# Nanobody design against a bacterial cytoplasmic protein

A phenylalanine in a loop is the most distinctive residue at this site on the target, a bacterial cytoplasmic protein. The site also takes in neighbouring strands and the charged end of a helix. All structures and binding changes described here are computed predictions, and none has been observed in an experiment.

Target sequence, possibly one domain of the protein: MVIGVLELDIRLFSPNSLKDKRSIIKRLISRVRNTFNVSVSEIGYQDLWQRALVGVALITTERSFAQRVLSKIMRFVEKERDISLIDSKMEVL

Starting nanobody: QLQLVESGGGLVQAGGSMRLSCAASRNLGNGLYGWHRQAPGKQRELVAKILRTKIVYADSVKGRFTISRDNTKNTVYLQMNSLKVEDTAVYYCAAFSRRDDAPYWGQGTQVTVSS

Predicted complex (target, then binder):
Amino acid sequence: MVIGVLELDIRLFSPNSLKDKRSIIKRLISRVRNTFNVSVSEIGYQDLWQRALVGVALITTERSFAQRVLSKIMRFVEKERDISLIDSKMEVL
Amino acid sequence: QLQLVESGGGLVQAGGSMRLSCAASRNLGNGLYGWHRQAPGKQRELVAKILRTKIVYADSVKGRFTISRDNTKNTVYLQMNSLKVEDTAVYYCAAFSRRDDAPYWGQGTQVTVSS
Repeated sequence: MVIGVLELDIRLFSPNSLKDKRSIIKRLISRVRNTFNVSVSEIGYQDLWQRALVGVALITTERSFAQRVLSKIMRFVEKERDISLIDSKMEVL
Repeated sequence: QLQLVESGGGLVQAGGSMRLSCAASRNLGNGLYGWHRQAPGKQRELVAKILRTKIVYADSVKGRFTISRDNTKNTVYLQMNSLKVEDTAVYYCAAFSRRDDAPYWGQGTQVTVSS
């Protein structure tokens, strides 16, 4: 059993409120979950307007498959306009 | 702290070109920079952003505007070609260092495109 884990350190330039930030992050999470069929949640900086930490996990049988899916997710997030991916950490367990 | 100073704005005819500069007071390395603009009566909107080699443009400027970075000068540029009257706005530079929880903003530079 192989577990792929990805942490996404995200910045937002100008949300109008904490509620607006959370709404933007919820939309991102929903799009990632629906596009890639992975587990995804906000896991840090929940009280900050302009920062979020988003965690991703998947279970598979091959390390290379986990790396490919997580890399596709990073590229997907990098194209978003409302958020900016400043750093990421990938682990395959 | 970090200070950002925009320059290069002014008056230009439609169809013309202009280059904006954003000088940072210290080296952000491969940090996150963004150009935003605000037209009268409108909300500030993203124009372009760059992090390392990853670049994102607003749909309205794709193919006309180019963001680039010169780390030796701590400067980010916005090359604006084929300018339209609707590009008239105050243009702001913004940046995050890796450690910052909030962005730094410049004071803005006016760009006016006349028909």

Numbering is sequential along each chain and follows no antibody scheme. At the start, binder Leu32, His36, Ala94, Phe96, Pro103 and Trp105 surround that phenylalanine, target Phe13. Binder Lys49 hydrogen-bonds to target Glu80, Ile83 and Ser84, and salt bridges reach target Arg51, Glu78, Arg81 and Asp87. Each design is built on the current lead and compared with it, beginning with this nanobody.

## Pro103 to Ala

Mutating binder Pro103 to Ala in CDR3 is predicted to destabilize the complex greatly. Proline rests against target Phe13 and Gln50, whereas the alanine design has no reliable pose. Losing the ring may cost both contact surface and loop rigidity.

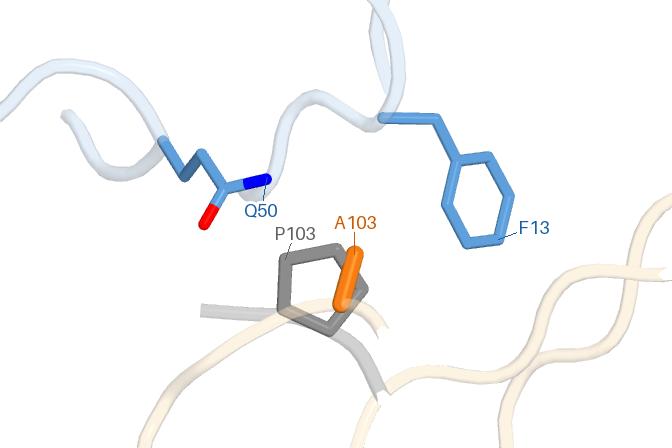
Pro103 to Ala beside target Phe13 and Gln50, with the old side chain gray, the new one orange and target residues blue. Dashes in these pictures mark polar contacts in a single prediction; the discussion ignores those that don't recur across predictions.

## Ala102 to Lys

With binder Ala102 to Lys in CDR3, predicted affinity is higher, and this design becomes the current lead. Both side chains only graze target Gln50, so direct contact does not explain the gain. Binder Arg98 newly packs against target Ile86, which may reflect a small adjustment of the loop.

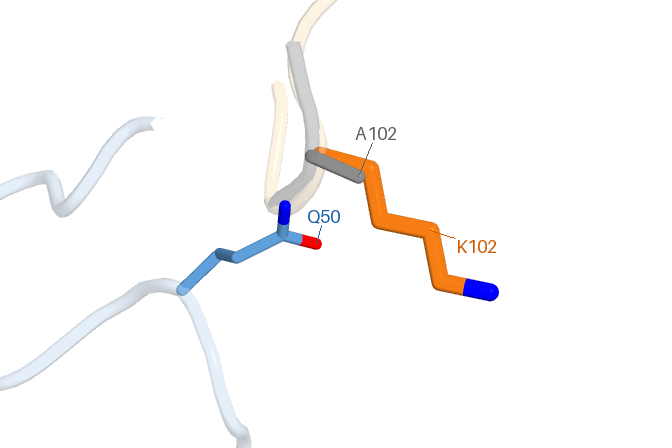
Ala102 to Lys beside target Gln50.

## Val56 to His and Pro103 to His

Combining binder Val56 to His in CDR2 with Pro103 to His gives far lower predicted affinity. In the lead, valine touches target Lys79 and proline touches target Phe13 and Gln50; the new design cannot be placed with confidence. Two nonpolar side chains become more polar at once, and either could be responsible.

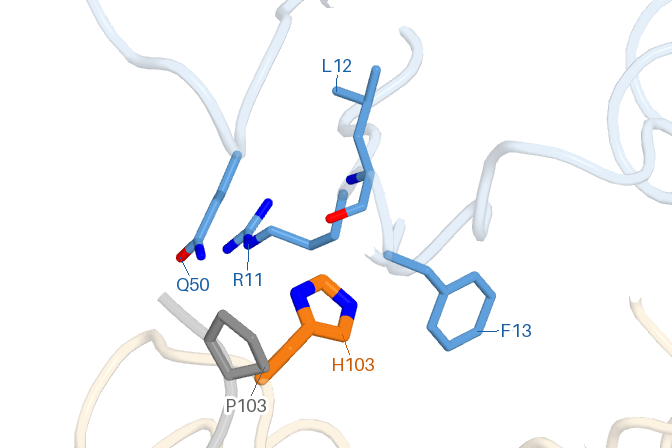
Pro103 to His among target Arg11, Leu12, Phe13 and Gln50.

## Arg98 to Lys

Binder Arg98 to Lys in CDR3 leaves predicted affinity about the same, and the lead stands. Lysine keeps the backbone hydrogen bond to target Arg11, the packing against Ile86 and the salt bridge with Asp87, adding some packing against that aspartate. Either positive side chain appears to serve.

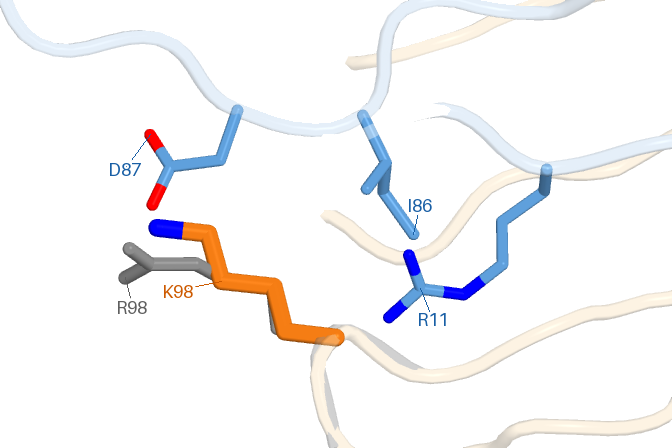
Arg98 to Lys near target Arg11, Ile86 and Asp87.

## Pro103 to Phe

Binder Pro103 to Phe is predicted to stabilize the complex and joins Lys102 in the current lead. Phenylalanine retains proline's contacts with target Phe13 and Gln50 and also reaches Arg11 and Leu12. A broad nonpolar ring probably covers this patch more fully, which fits the loss with alanine.

The surrounding contacts shift too. Binder Lys49 gains packing and a hydrogen bond at target Arg81, binder Phe96 trades target Leu12 and Phe13 for Ile86, and binder Arg98 loses its backbone bond to target Arg11.

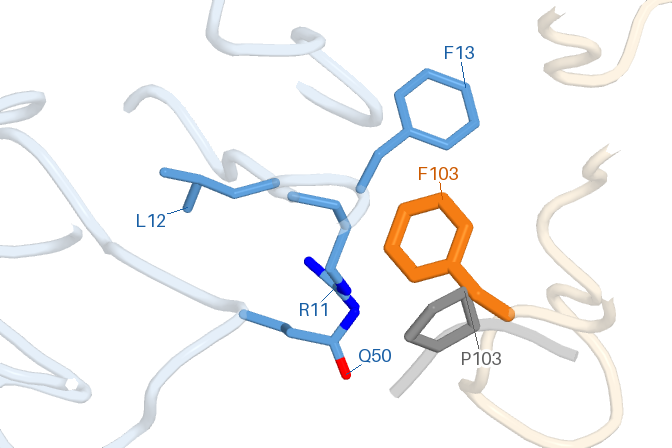
Pro103 to Phe among target Arg11, Leu12, Phe13 and Gln50.

## Lys54 to Thr and Arg98 to Lys

Pairing binder Lys54 to Thr in CDR2 with Arg98 to Lys raises predicted affinity, and both mutations are carried forward. Threonine lies against target Glu78, as lysine does in the preceding lead. At binder position 98, the salt bridge with target Asp87 remains, while a hydrogen bond to the Ile86 backbone gives way to packing. Arg98 to Lys alone is neutral in an earlier lead, but CDR3 has since changed, so the credit stays with the pair.

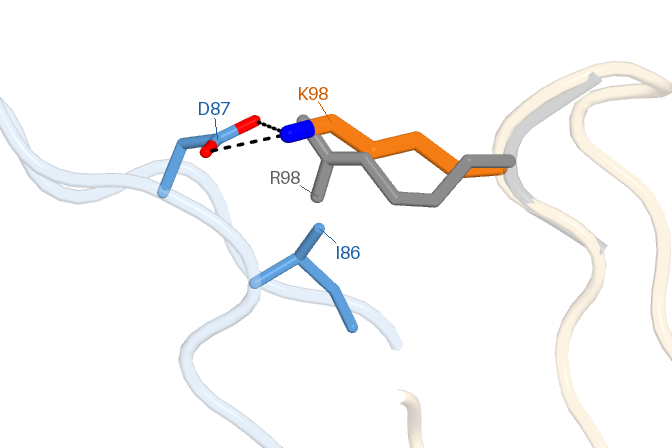
Arg98 to Lys beside target Ile86 and Asp87.

## Leu28 to Ile

After binder Leu28 to Ile in CDR1, predicted affinity is essentially unchanged, and the mutation is not kept. Neither side chain makes lasting contact with the target, which probably explains the indifference.

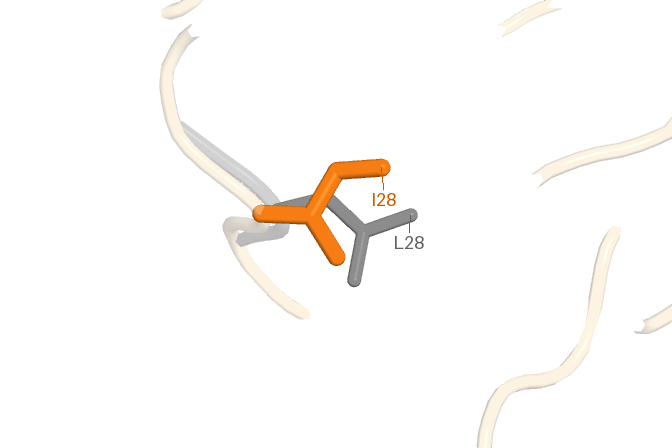
Leu28 to Ile, with no target residue near enough to draw.

## Ala94 to Ile

Binder Ala94 to Ile, at the base of CDR3, is predicted to destabilize the complex. Both residues touch target Phe13, but with isoleucine, binder Leu32 and Lys49 lose contact with that ring and binder Phe103 loses target Gln50. The branched side chain seems to crowd a pocket that alanine already fits.

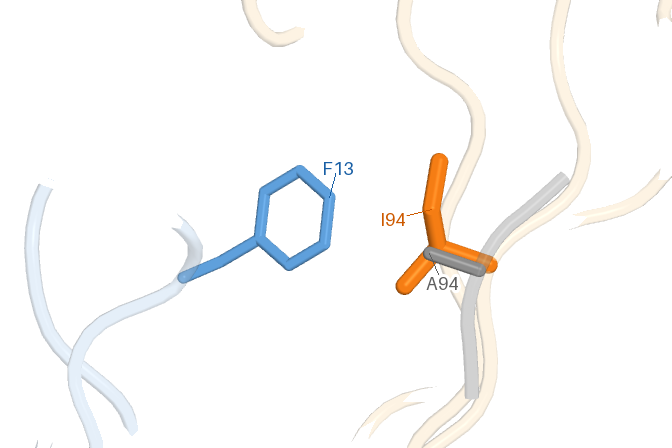
Ala94 to Ile beside target Phe13.

## Leu32 to His and Arg52 to Glu

Together, binder Leu32 to His in CDR1 and Arg52 to Glu in CDR2 lower predicted affinity sharply. In the lead, leucine packs against target Phe13, Ser84 and Ile86, and arginine hydrogen-bonds to the backbone of target Leu85 and Ile86. No dependable pose emerges for the new design. Histidine may suit the largely nonpolar patch poorly, and a glutamate side chain cannot donate arginine's hydrogen bonds, but the two effects cannot be separated.

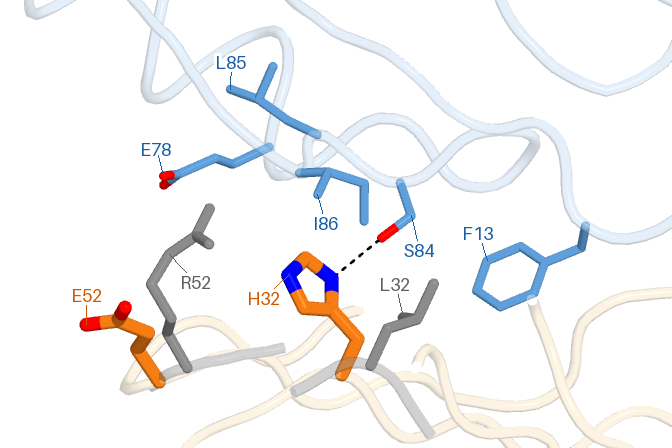
Leu32 to His and Arg52 to Glu near target Phe13, Glu78, Ser84, Leu85 and Ile86.

## Gly34 to Phe

Binder Gly34 to Phe in CDR1 is predicted to destabilize the complex severely. Glycine scarcely reaches target Phe13, while the new ring packs against it, and binder Tyr57 gains a backbone hydrogen bond to target Arg81. However, binder Leu32 and Lys49 both lose target Phe13, and Lys49 stops packing against target Arg81. Glycine probably leaves room that these contacts need.

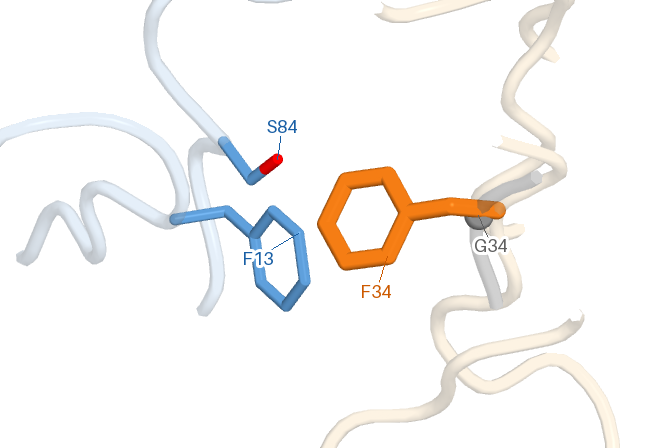
Gly34 to Phe beside target Phe13 and Ser84.

## Lys49 to Val and Val56 to Asp

With binder Lys49 to Val and Val56 to Asp, both in CDR2, predicted affinity is far lower. The lead's lysine touches target Phe13 and Arg81 and hydrogen-bonds to Ser84 and the backbone of Glu80, Arg81 and Ile83. Binder Val56 rests on target Lys79 and Arg81. The new design's placement is uncertain; the loss of lysine's amino group, a charge in place of valine, or both could be the cause.

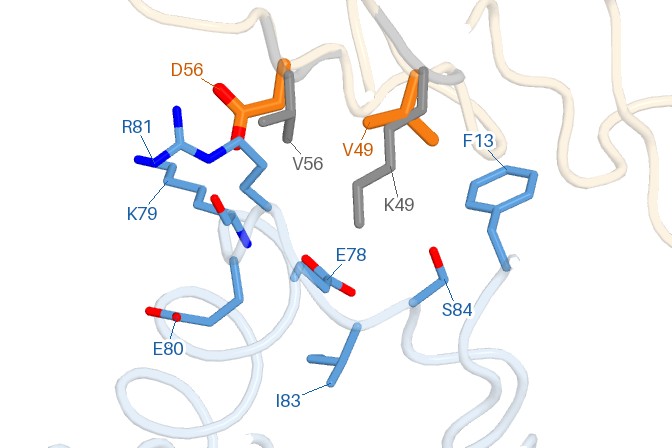
Lys49 to Val and Val56 to Asp, laid onto the earlier design's pose, near target Phe13, Glu78 through Arg81, Ile83 and Ser84.

## Val56 to Asp and Ala94 to Trp

The binder mutations Val56 to Asp and Ala94 to Trp are jointly predicted to destabilize the complex greatly. Valine's contacts with target Lys79 and Arg81, and alanine's with Phe13, cannot be followed into the new design, which lacks a trustworthy pose. Crowding by tryptophan would fit the isoleucine result, though aspartate may contribute.

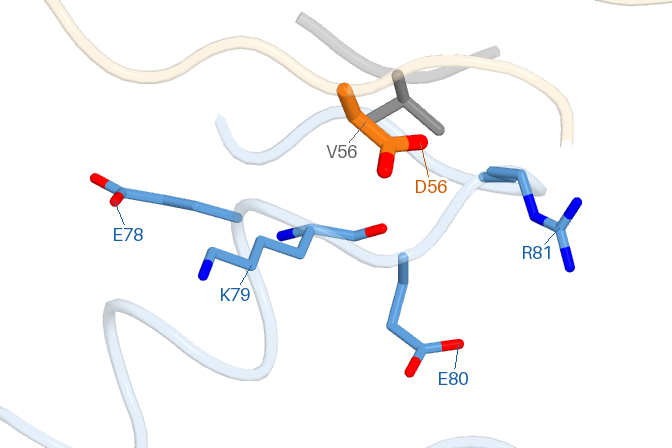
Val56 to Asp near target Glu78, Lys79, Glu80 and Arg81.

## Val56 to Tyr

Binder Val56 to Tyr, made alone, lowers predicted affinity. Tyrosine keeps valine's contact with target Arg81 but loses Lys79. A compact nonpolar side chain may fit better against the carbon stems of these two charged residues.

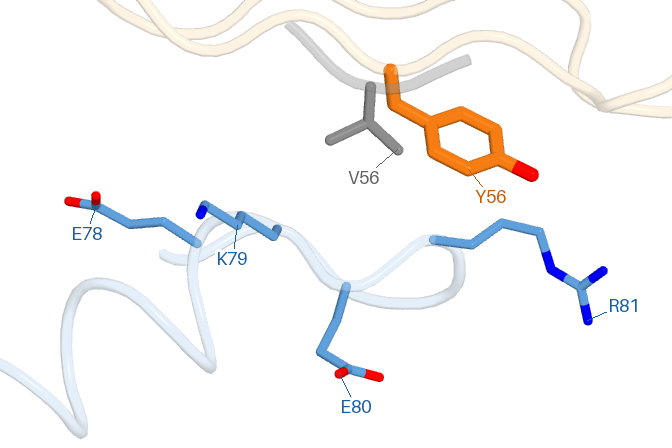
Val56 to Tyr near target Glu78, Lys79, Glu80 and Arg81.

## Lys49 to Ala

Mutating binder Lys49 to Ala makes predicted affinity far lower. The hydrogen bonds to target Glu80, Arg81, Ile83 and Ser84 disappear along with the packing against Arg81, leaving a faint touch on Phe13. This single mutation suggests that lysine is an anchor, its positive tip well matched to a cluster of backbone oxygens.

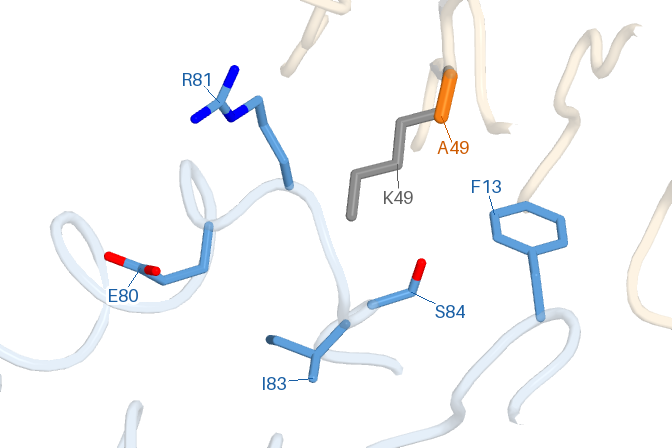
Lys49 to Ala among target Phe13, Glu80, Arg81, Ile83 and Ser84.

## Lys49 to Ser

Binder Lys49 to Ser is predicted to destabilize the complex, though less than alanine. Serine packs against target Phe13 but makes none of lysine's hydrogen bonds, presumably because it is too short. That remaining packing may soften the loss.

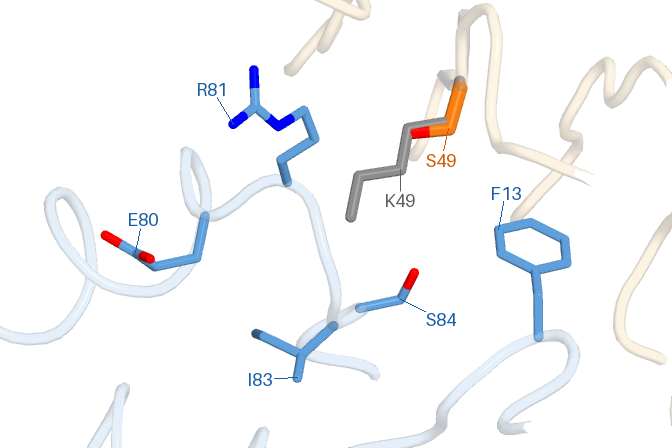
Lys49 to Ser among target Phe13, Glu80, Arg81, Ile83 and Ser84.

## Lys49 to Tyr

With binder Lys49 to Tyr, predicted affinity falls steeply. Tyrosine touches target Phe13 and hydrogen-bonds to the backbone of Glu78, Glu80 and Ile83, and binder Gln43 gains contact with target Asn16. Lysine's links to target Arg81 and Ser84 are gone. The contacts alone do not explain so large a drop, but a neutral hydroxyl on a rigid ring may be a poor substitute for a flexible, charged donor.

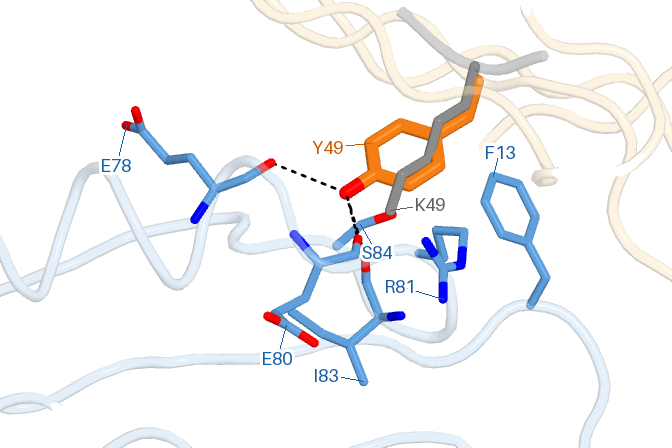
Lys49 to Tyr among target Phe13, Glu78, Glu80, Arg81, Ile83 and Ser84.

## The resulting nanobody

The best design overall carries Lys54 to Thr, Arg98 to Lys, Ala102 to Lys and Pro103 to Phe. Its predicted affinity is far higher than the starting nanobody's, and its interface is modelled with confidence.

Final sequence: QLQLVESGGGLVQAGGSMRLSCAASRNLGNGLYGWHRQAPGKQRELVAKILRTTIVYADSVKGRFTISRDNTKNTVYLQMNSLKVEDTAVYYCAAFSKRDDKFYWGQGTQVTVSS

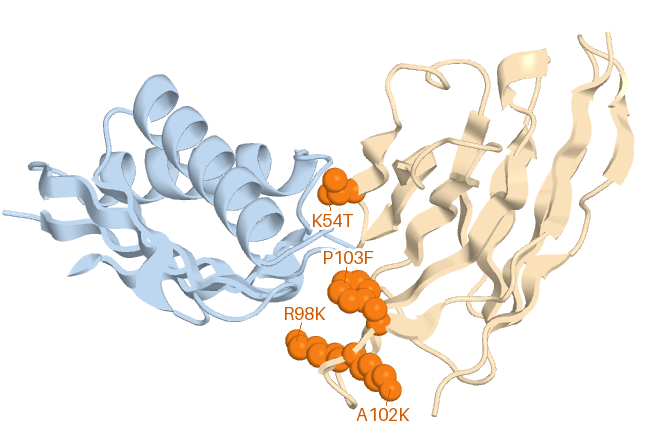
The whole final complex, with the target pale blue, the binder pale orange and side chains that differ from the start as orange spheres.

## What the target wants from a binder

The predictions favor a snug, largely nonpolar pocket around target Phe13, lined by binder Leu32, His36, Ala94, Phe103 and Trp105. Phenylalanine is the best residue tried at 103, while positions 34 and 94 do best kept small. They also favor binder Lys49 as a long, positive donor to the target backbone at Glu80, Arg81 and Ile83, and a compact nonpolar residue at 56 against target Lys79 and Arg81.

Around this core, a positive side chain at binder position 98 pairs with target Asp87. Binder Lys102 is favored without a clear direct contact, and Thr54 is supported only together with Lys98. Binder Arg52 bonds to the backbone of target Leu85 and Ile86, and binder Asp101 pairs with target Arg11 and Arg51, though neither is tested alone.

The predictions argue against replacing binder Lys49, shrinking position 103, or adding bulk at 34, 56 or 94. Near target Phe13 especially, a larger side chain can make a contact of its own while costing its neighbours theirs.